The target is an oxidoreductase FAD/NAD(P)-binding domain-containing protein from Petrosaviidae, possibly a single domain of it.

Target sequence: MRTGDLVEVGGVMGKGFQIERVEGVETVLIFATGSGISPIRSLIESGFGANKRSDVRLYYGARNLQRMAYQDRFKDWEATGVRIVPVLSQPDDLWKGERGYIQAAFSKAKQISDPSSTGAVLCGHKQMTEEVTSVLIADGVSTDKILKNF

Starting minibinder: MKKLYLEFNFKNKNKKFRTRLISIEISDKEYEIIVKISENRDDAWVSIYGPDGSLLGIFPYSDIKGKKSYEEIKEEVKKEVEEFLEIIEKRQ

The two are predicted to dock like this:
Amino acid sequence: MRTGDLVEVGGVMGKGFQIERVEGVETVLIFATGSGISPIRSLIESGFGANKRSDVRLYYGARNLQRMAYQDRFKDWEATGVRIVPVLSQPDDLWKGERGYIQAAFSKAKQISDPSSTGAVLCGHKQMTEEVTSVLIADGVSTDKILKNF
Amino acid sequence: MKKLYLEFNFKNKNKKFRTRLISIEISDKEYEIIVKISENRDDAWVSIYGPDGSLLGIFPYSDIKGKKSYEEIKEEVKKEVEEFLEIIEKRQ
Repeated sequence: MRTGDLVEVGGVMGKGFQIERVEGVETVLIFATGSGISPIRSLIESGFGANKRSDVRLYYGARNLQRMAYQDRFKDWEATGVRIVPVLSQPDDLWKGERGYIQAAFSKAKQISDPSSTGAVLCGHKQMTEEVTSVLIADGVSTDKILKNF
Repeated sequence: MKKLYLEFNFKNKNKKFRTRLISIEISDKEYEIIVKISENRDDAWVSIYGPDGSLLGIFPYSDIKGKKSYEEIKEEVKKEVEEFLEIIEKRQ
């Protein structure tokens, strides 16, 4: 029983992911846009075991860096083993990372080396979740390892 | 750029990535860089944070293809980050 502060966000956004379905995989791909980043924050900060896995990536789509919520948490998330991949549709000219939208950046990158040991968590705009799901299935990720929270 | 700290914060050998923290000081401002390098050295990820903790940039360093040592990757990241920060300082 814990006696300290419980700062984890309870409620609807944090409880929808059945993360146990991906407990044994080495790779977890996380996809977020818009307000979908809030449940993803809850997932990451609840300690879902990113440091126990070979590859945990957060694809976070936003217009530019200034529009990304929770930037003050990113360093902590990276310390737990999450690799943050901002995908910016309108970045400034110094941006050297991914541009455009998550689904295109993910399709281009050949991100899945072992589909049988890969899971995914999707939260955000419907078009993004539908298109990313299609790519994951085409690449061999099992549908029971593709987690969505509304 | 006046200082570069190359301190390896090597936390977790059970993961397929090694994490390194680098501090760079320019004009009395301290920038923090997190470098994650895959165990097979075919992938690296660089995040740059400003003195106030805000994210300044993330760039993949994925052209290494397992051909470079950890030290070579570290030196290339240092050079690229110094160039990026120099541009940021000029724009202020």

Every structure and every effect on binding described here is predicted by computation, not measured.

The first variant is F17E/K36S/L55Q. In the starting binder, F17 packs against the target's R83, K36 grazes target E78, V82 and R83, and L55 rests on target Q71 and F74. The variant scores far below the parent sequence and has no reliable pose. Making two hydrophobic contact residues polar may be costly, though the three effects cannot be separated.

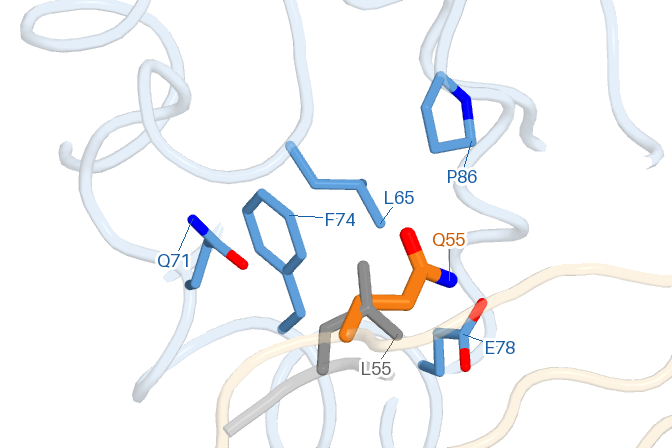
L55Q is shown with the old side chain in gray, the new one in orange and target residues, including Q71 and F74, in blue. Only one of the repeated predictions is pictured each time, with dashes for its possible hydrogen bonds; the text counts only contacts that most of the models share.

G57A adds a methyl group to the binder's fourth strand, where glycine only brushes the target's W95. It scores below the parent sequence. The binder cannot be placed with confidence, so contacts offer no explanation.

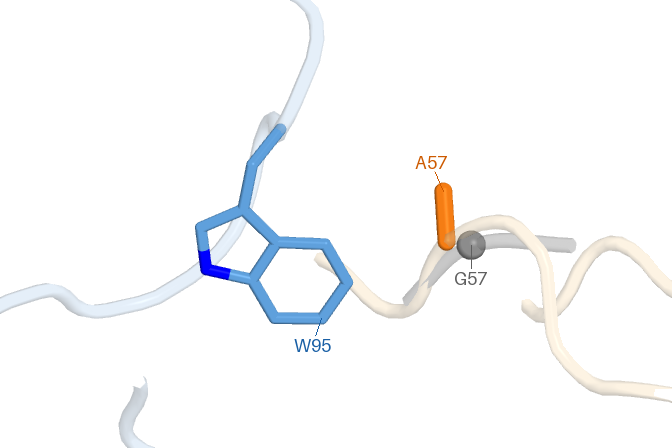
G57A is shown beside target W95.

K11I/S47Y changes a binder lysine with no lasting target contact and a serine that hydrogen-bonds to target E78. The pair scores far below the parent sequence, with an uncertain pose. Tyrosine keeps a hydroxyl but holds it much farther from the backbone, so it plausibly cannot reproduce the serine's bond, although K11I may also contribute.

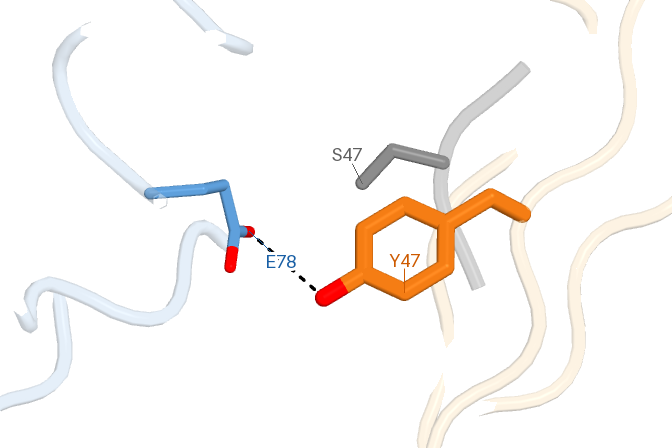
S47Y is shown with target E78.

In F17Q/F84Q, glutamines replace two binder phenylalanines, which lie against target R83 and L94, respectively. This variant scores below the parent sequence and yields no trustworthy complex. Lost nonpolar surface at either site is a possible cause.

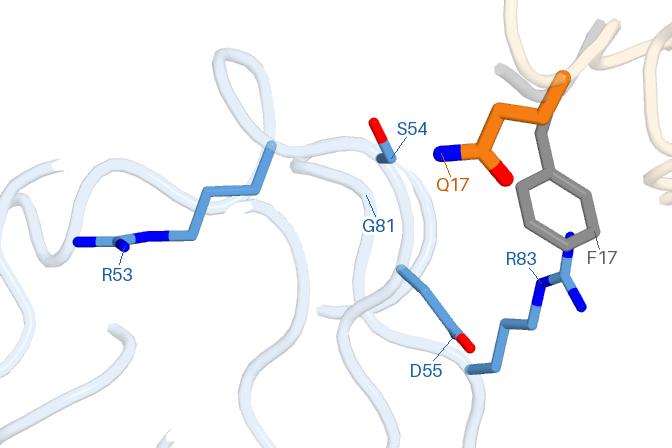
F17Q is shown near target R53, S54, D55 and R83.

I34Y puts an aromatic ring on the binder's second strand, where isoleucine leans on target K75. It scores about level with the parent sequence and is not kept. Tyrosine packs on the same lysine, suggesting that either side chain can cover its hydrocarbon stem.

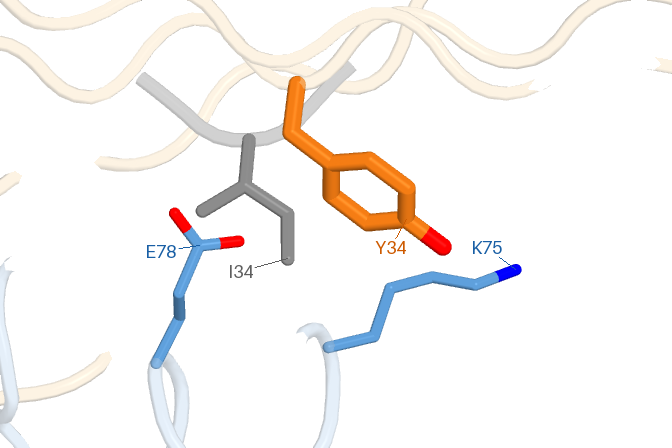
I34Y is shown with target K75 and E78.

Y49H/L55Y alters two binder residues that meet one target helix. Y49 packs on target F74 and K75 and hydrogen-bonds to E78, while L55 touches Q71 and F74. The result scores far below the parent sequence, and no dependable pose emerges. Histidine may be too short to reach E78, or tyrosine too bulky for the leucine's place.

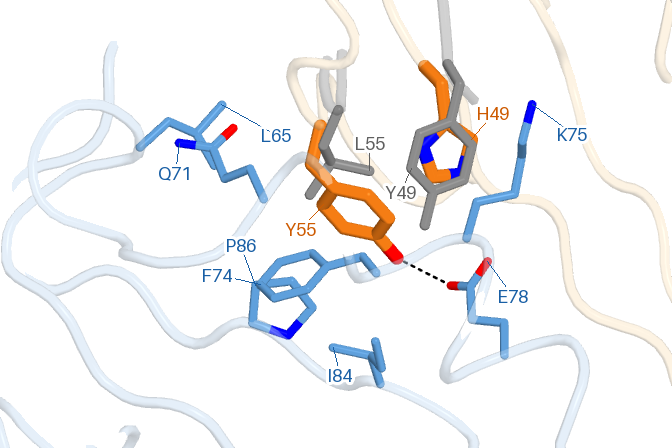
L55Y and Y49H are shown with target Q71, F74, K75 and E78.

Next comes G57I/I58L/R91N. Binder G57 skims target W95, I58 sits on target I84 and P86, and R91 forms a salt bridge with target D93 while lying against L94. The variant scores far below the parent sequence, without a credible placement. Asparagine cannot form that salt bridge, but the reshaped fourth strand could equally be responsible.

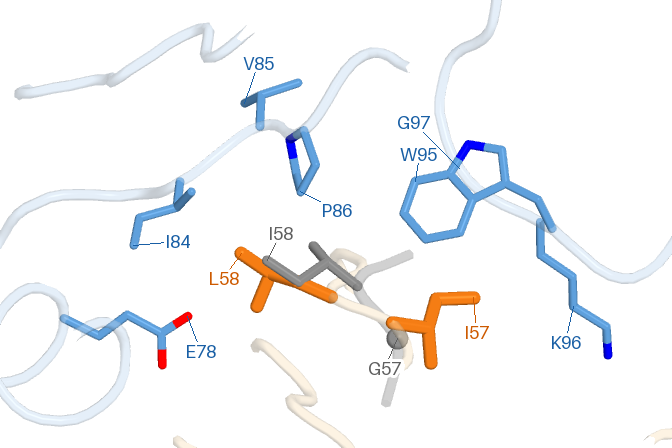
I58L and G57I are shown near target I84, P86, W95 and K96.

K15R/F17Y/F84H combines a mutation at a binder loop lysine that has no steady partner with changes to the rings touching target R83 and L94. It scores below the parent sequence, and its pose is unresolved. Histidine may be a poorer partner for leucine than phenylalanine is, though this variant does not test that alone.

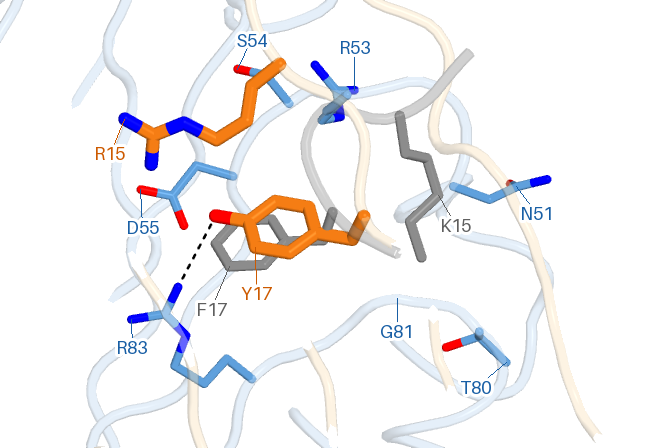
F17Y and K15R are shown near target R53, S54 and R83.

E32N/D43E/I58T changes the binder's salt-bridge partners for target K75 and R83, along with the isoleucine on target I84 and P86. Together they score far below the parent sequence and leave the binding mode unclear. Removing one charge, moving another and setting a hydroxyl against a nonpolar patch could each play a part.

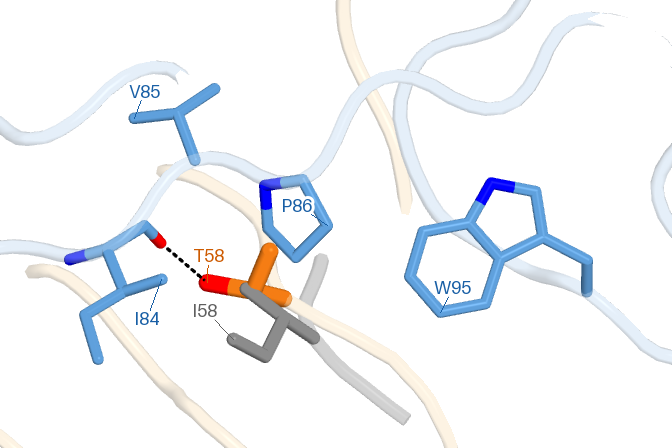
I58T is shown with target I84, V85, P86 and W95.

Y49L replaces just the binder tyrosine that covers target F74 and K75 and bonds to E78. It scores far below the parent sequence, with no convincing pose. Leucine is hydrophobic but has neither a flat ring nor a hydroxyl, so the position probably needs the tyrosine's reach, its hydrogen bond or both.

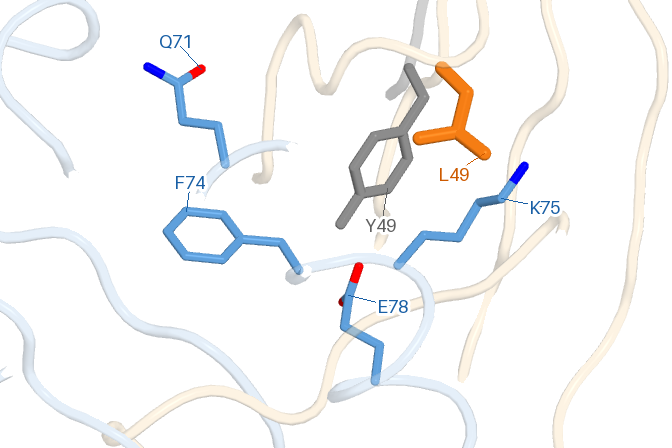
Y49L, laid onto the earlier design's pose, is shown with target F74, K75 and E78.

K15L/R91Q changes the binder's unengaged loop lysine and the arginine that meets target D93 and L94. The variant scores below the parent sequence and cannot be positioned reliably. Both variants that neutralize position 91 fare poorly, which suggests that the salt bridge matters, but both carry other mutations.

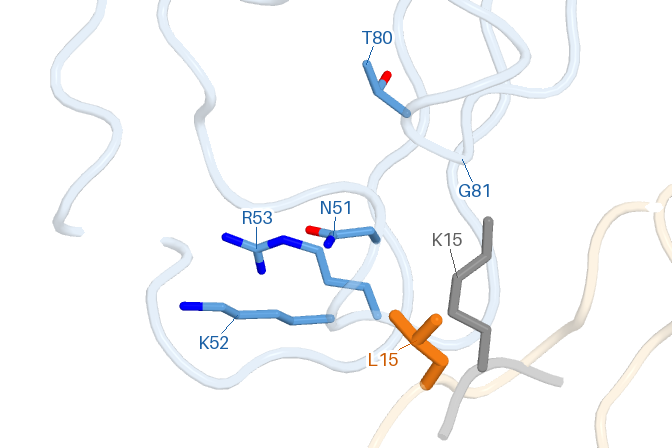
K15L is shown near target N51, K52 and R53.

In K16G/W45Y, binder K16 has no regular contact, whereas W45 lies across target R83 and V85 and hydrogen-bonds to the backbone of I84. This variant scores about the same as the parent sequence, which stays in place. In a shifted pose, Y45 keeps only the packing on R83, and binder F17 leaves that arginine. New packing of binder E32 on target K75 and binder I34 on target E78 may offset the losses.

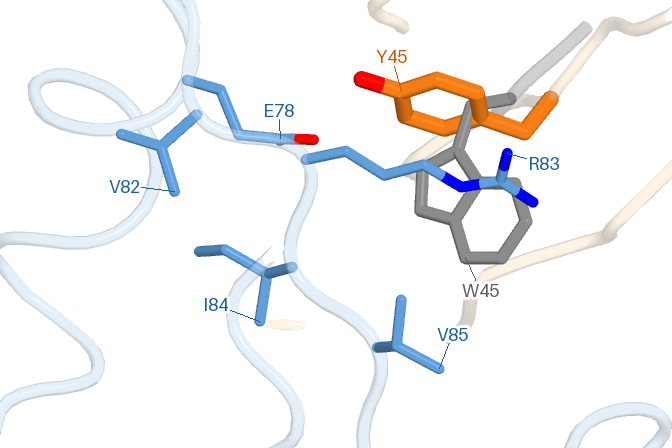
W45Y is shown with target R83, I84 and V85.

K36Q swaps the second-strand lysine, in only glancing contact with target E78, V82 and R83, for a neutral amide. It scores far above the parent sequence and takes its place. Q36 hydrogen-bonds to the target's V82 backbone and to R83, on which it also packs. The pose shifts, and binder K15 now bonds to the backbone of target A50 and R53 and packs on R53. Glutamine likely helps by removing a positive charge beside an arginine and by both donating and accepting hydrogen bonds.

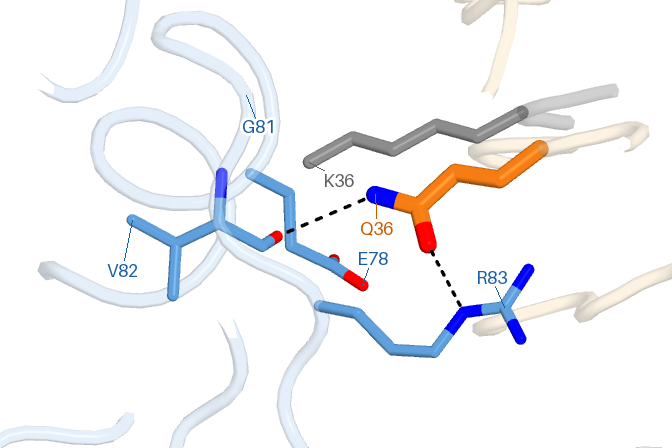
K36Q is shown with target E78, V82 and R83.

On that background comes L21M/I34T/G57N. Binder L21 has no stable contact, I34 now packs on target K75 and E78, and G57 lightly touches target L65 and W95. The variant scores above the parent sequence, and all three mutations are carried forward. M21 reaches target K75, and T34 packs on E78 and hydrogen-bonds to it. N57 bonds to the backbone of target L94 and K96 and packs on W95 and K96, while binder I58 gains a backbone-to-backbone bond with target G97. An amide can pair with this loop's backbone as the earlier alanine and isoleucine side chains could not, which may explain part of the gain, though the credit is shared.

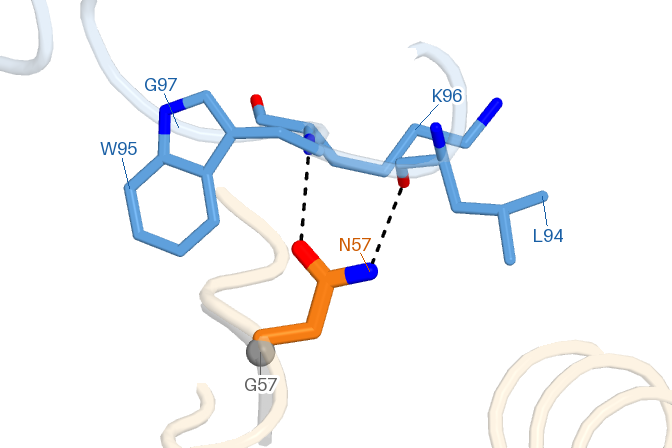
G57N is shown with target L94, W95, K96 and G97.

F10K/G53N changes a binder helix residue with no persistent target contact and a loop glycine at the fringe of target Q71, D72 and K75. It scores above the parent sequence and becomes the new one. K10 remains unengaged, while N53 packs on target D72 and hydrogen-bonds to K75. As the pose shifts, binder T19 bonds to the target's E78 backbone and I58 gains packing on target I84, but binder K15 loses its hold around target A50, R53 and S54. The asparagine's contacts are a plausible cause, although an indirect effect of F10K cannot be excluded.

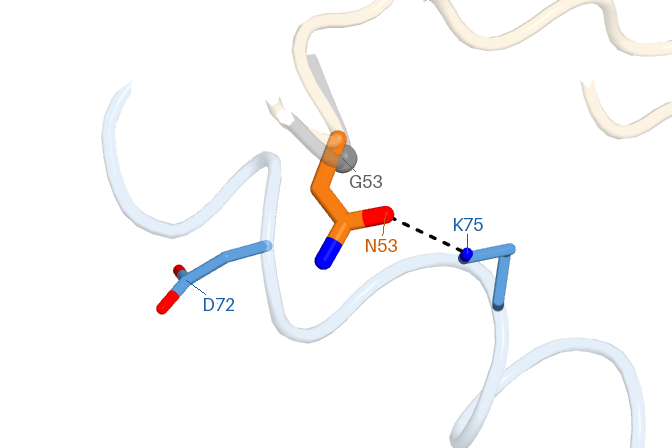
G53N is shown with target D72 and K75.

F17Y, now tested alone, adds a hydroxyl to the binder ring on target R83. It scores on a par with the parent sequence and is not adopted. Y17 keeps that packing in a shifted pose. Binder K15 regains contacts with target A50 and R53, while binder K16, T19 and I58 lose their links to target S54, E78 and G97, respectively. Either ring seems able to serve the arginine.

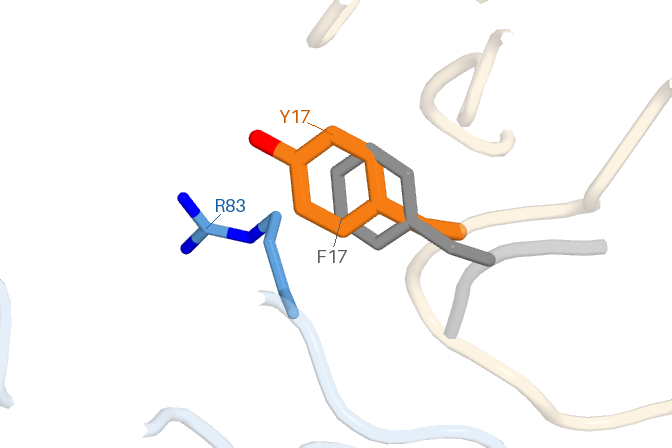
F17Y is shown with target R83.

F17K/D28G/I58V changes that same ring, a binder loop aspartate with no steady contact, and the isoleucine that packs on target I84 and P86 and pairs with the G97 backbone. It scores below the parent sequence. K17 only skims target S54, and G28 stays unengaged. V58 keeps P86 and G97 but trades I84 for W95. The shifted pose loses binder T19's bond, while binder D43 gains a salt bridge to target R83 and binder F84 and I87 pack on target L94. Replacing a ring with a positive charge near R83 may outweigh those gains, though the other mutations could contribute.

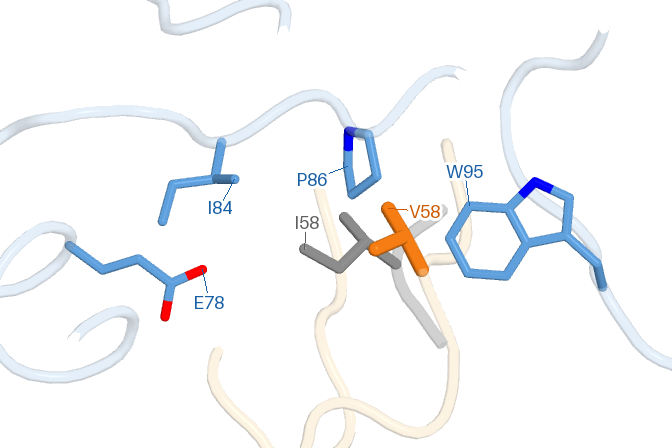
I58V is shown with target I84, P86 and W95.

In K13Q/E32Q/F59M, binder K13 has no consistent partner, E32 packs on and forms a salt bridge with target K75, and F59 rests on target K96. The variant scores about even with the parent sequence and is not retained. Q13 brushes target D55, R57 and S113, Q32 hydrogen-bonds to K75, and M59 still packs on K96. Small contact gains and losses elsewhere appear to cancel, and the conservative substitutions seem to preserve the roles of positions 32 and 59.

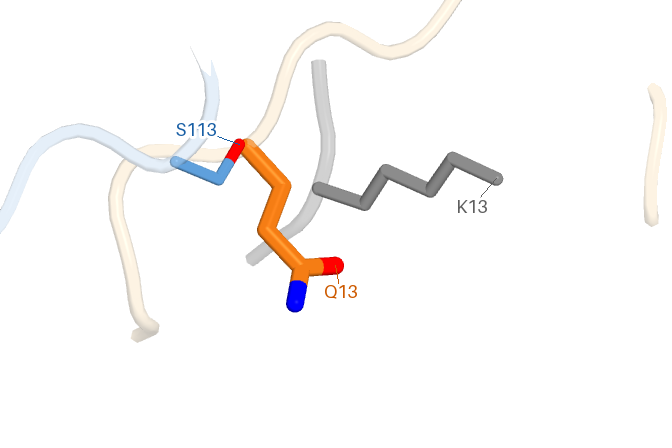
K13Q is shown with target S113.

The best design is therefore the starting binder with F10K/L21M/I34T/K36Q/G53N/G57N. It scores far above the start, and its predicted interface is confident.

Final sequence: MKKLYLEFNKKNKNKKFRTRMISIEISDKEYEITVQISENRDDAWVSIYGPDNSLLNIFPYSDIKGKKSYEEIKEEVKKEVEEFLEIIEKRQ

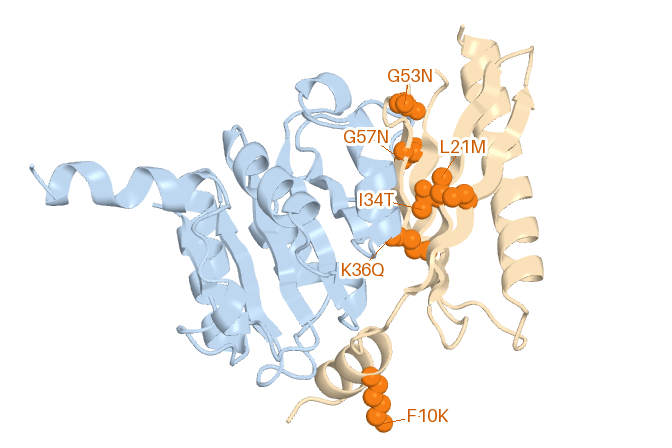
The final complex is shown with the target in pale blue, the binder in pale orange and side chains that differ from the start as orange spheres.

The predictions favor a binder that surrounds target E78 with hydroxyls, from binder T34, S47 and Y49, and covers target F74 with Y49 and L55. Beside target V82 and R83, they favor neutral glutamine at binder position 36, the clearest single improvement, with aromatic rings at 17 and 45. Asparagines at 53 and 57, each introduced with other mutations, suit target D72 and K75 and the L94 to K96 backbone. Binder I58 covers target I84 and P86, and R91 pairs with target D93. Positions 32, 34 and 59 appear more tolerant.

The predictions argue against leucine at binder position 49, alanine at 57 and lysine at 36. With less certainty, because these mutations came in groups, they also disfavor bulk at 47, nonaromatic residues at 17, replacing L55, I58 or F84, and removing the charge at 91.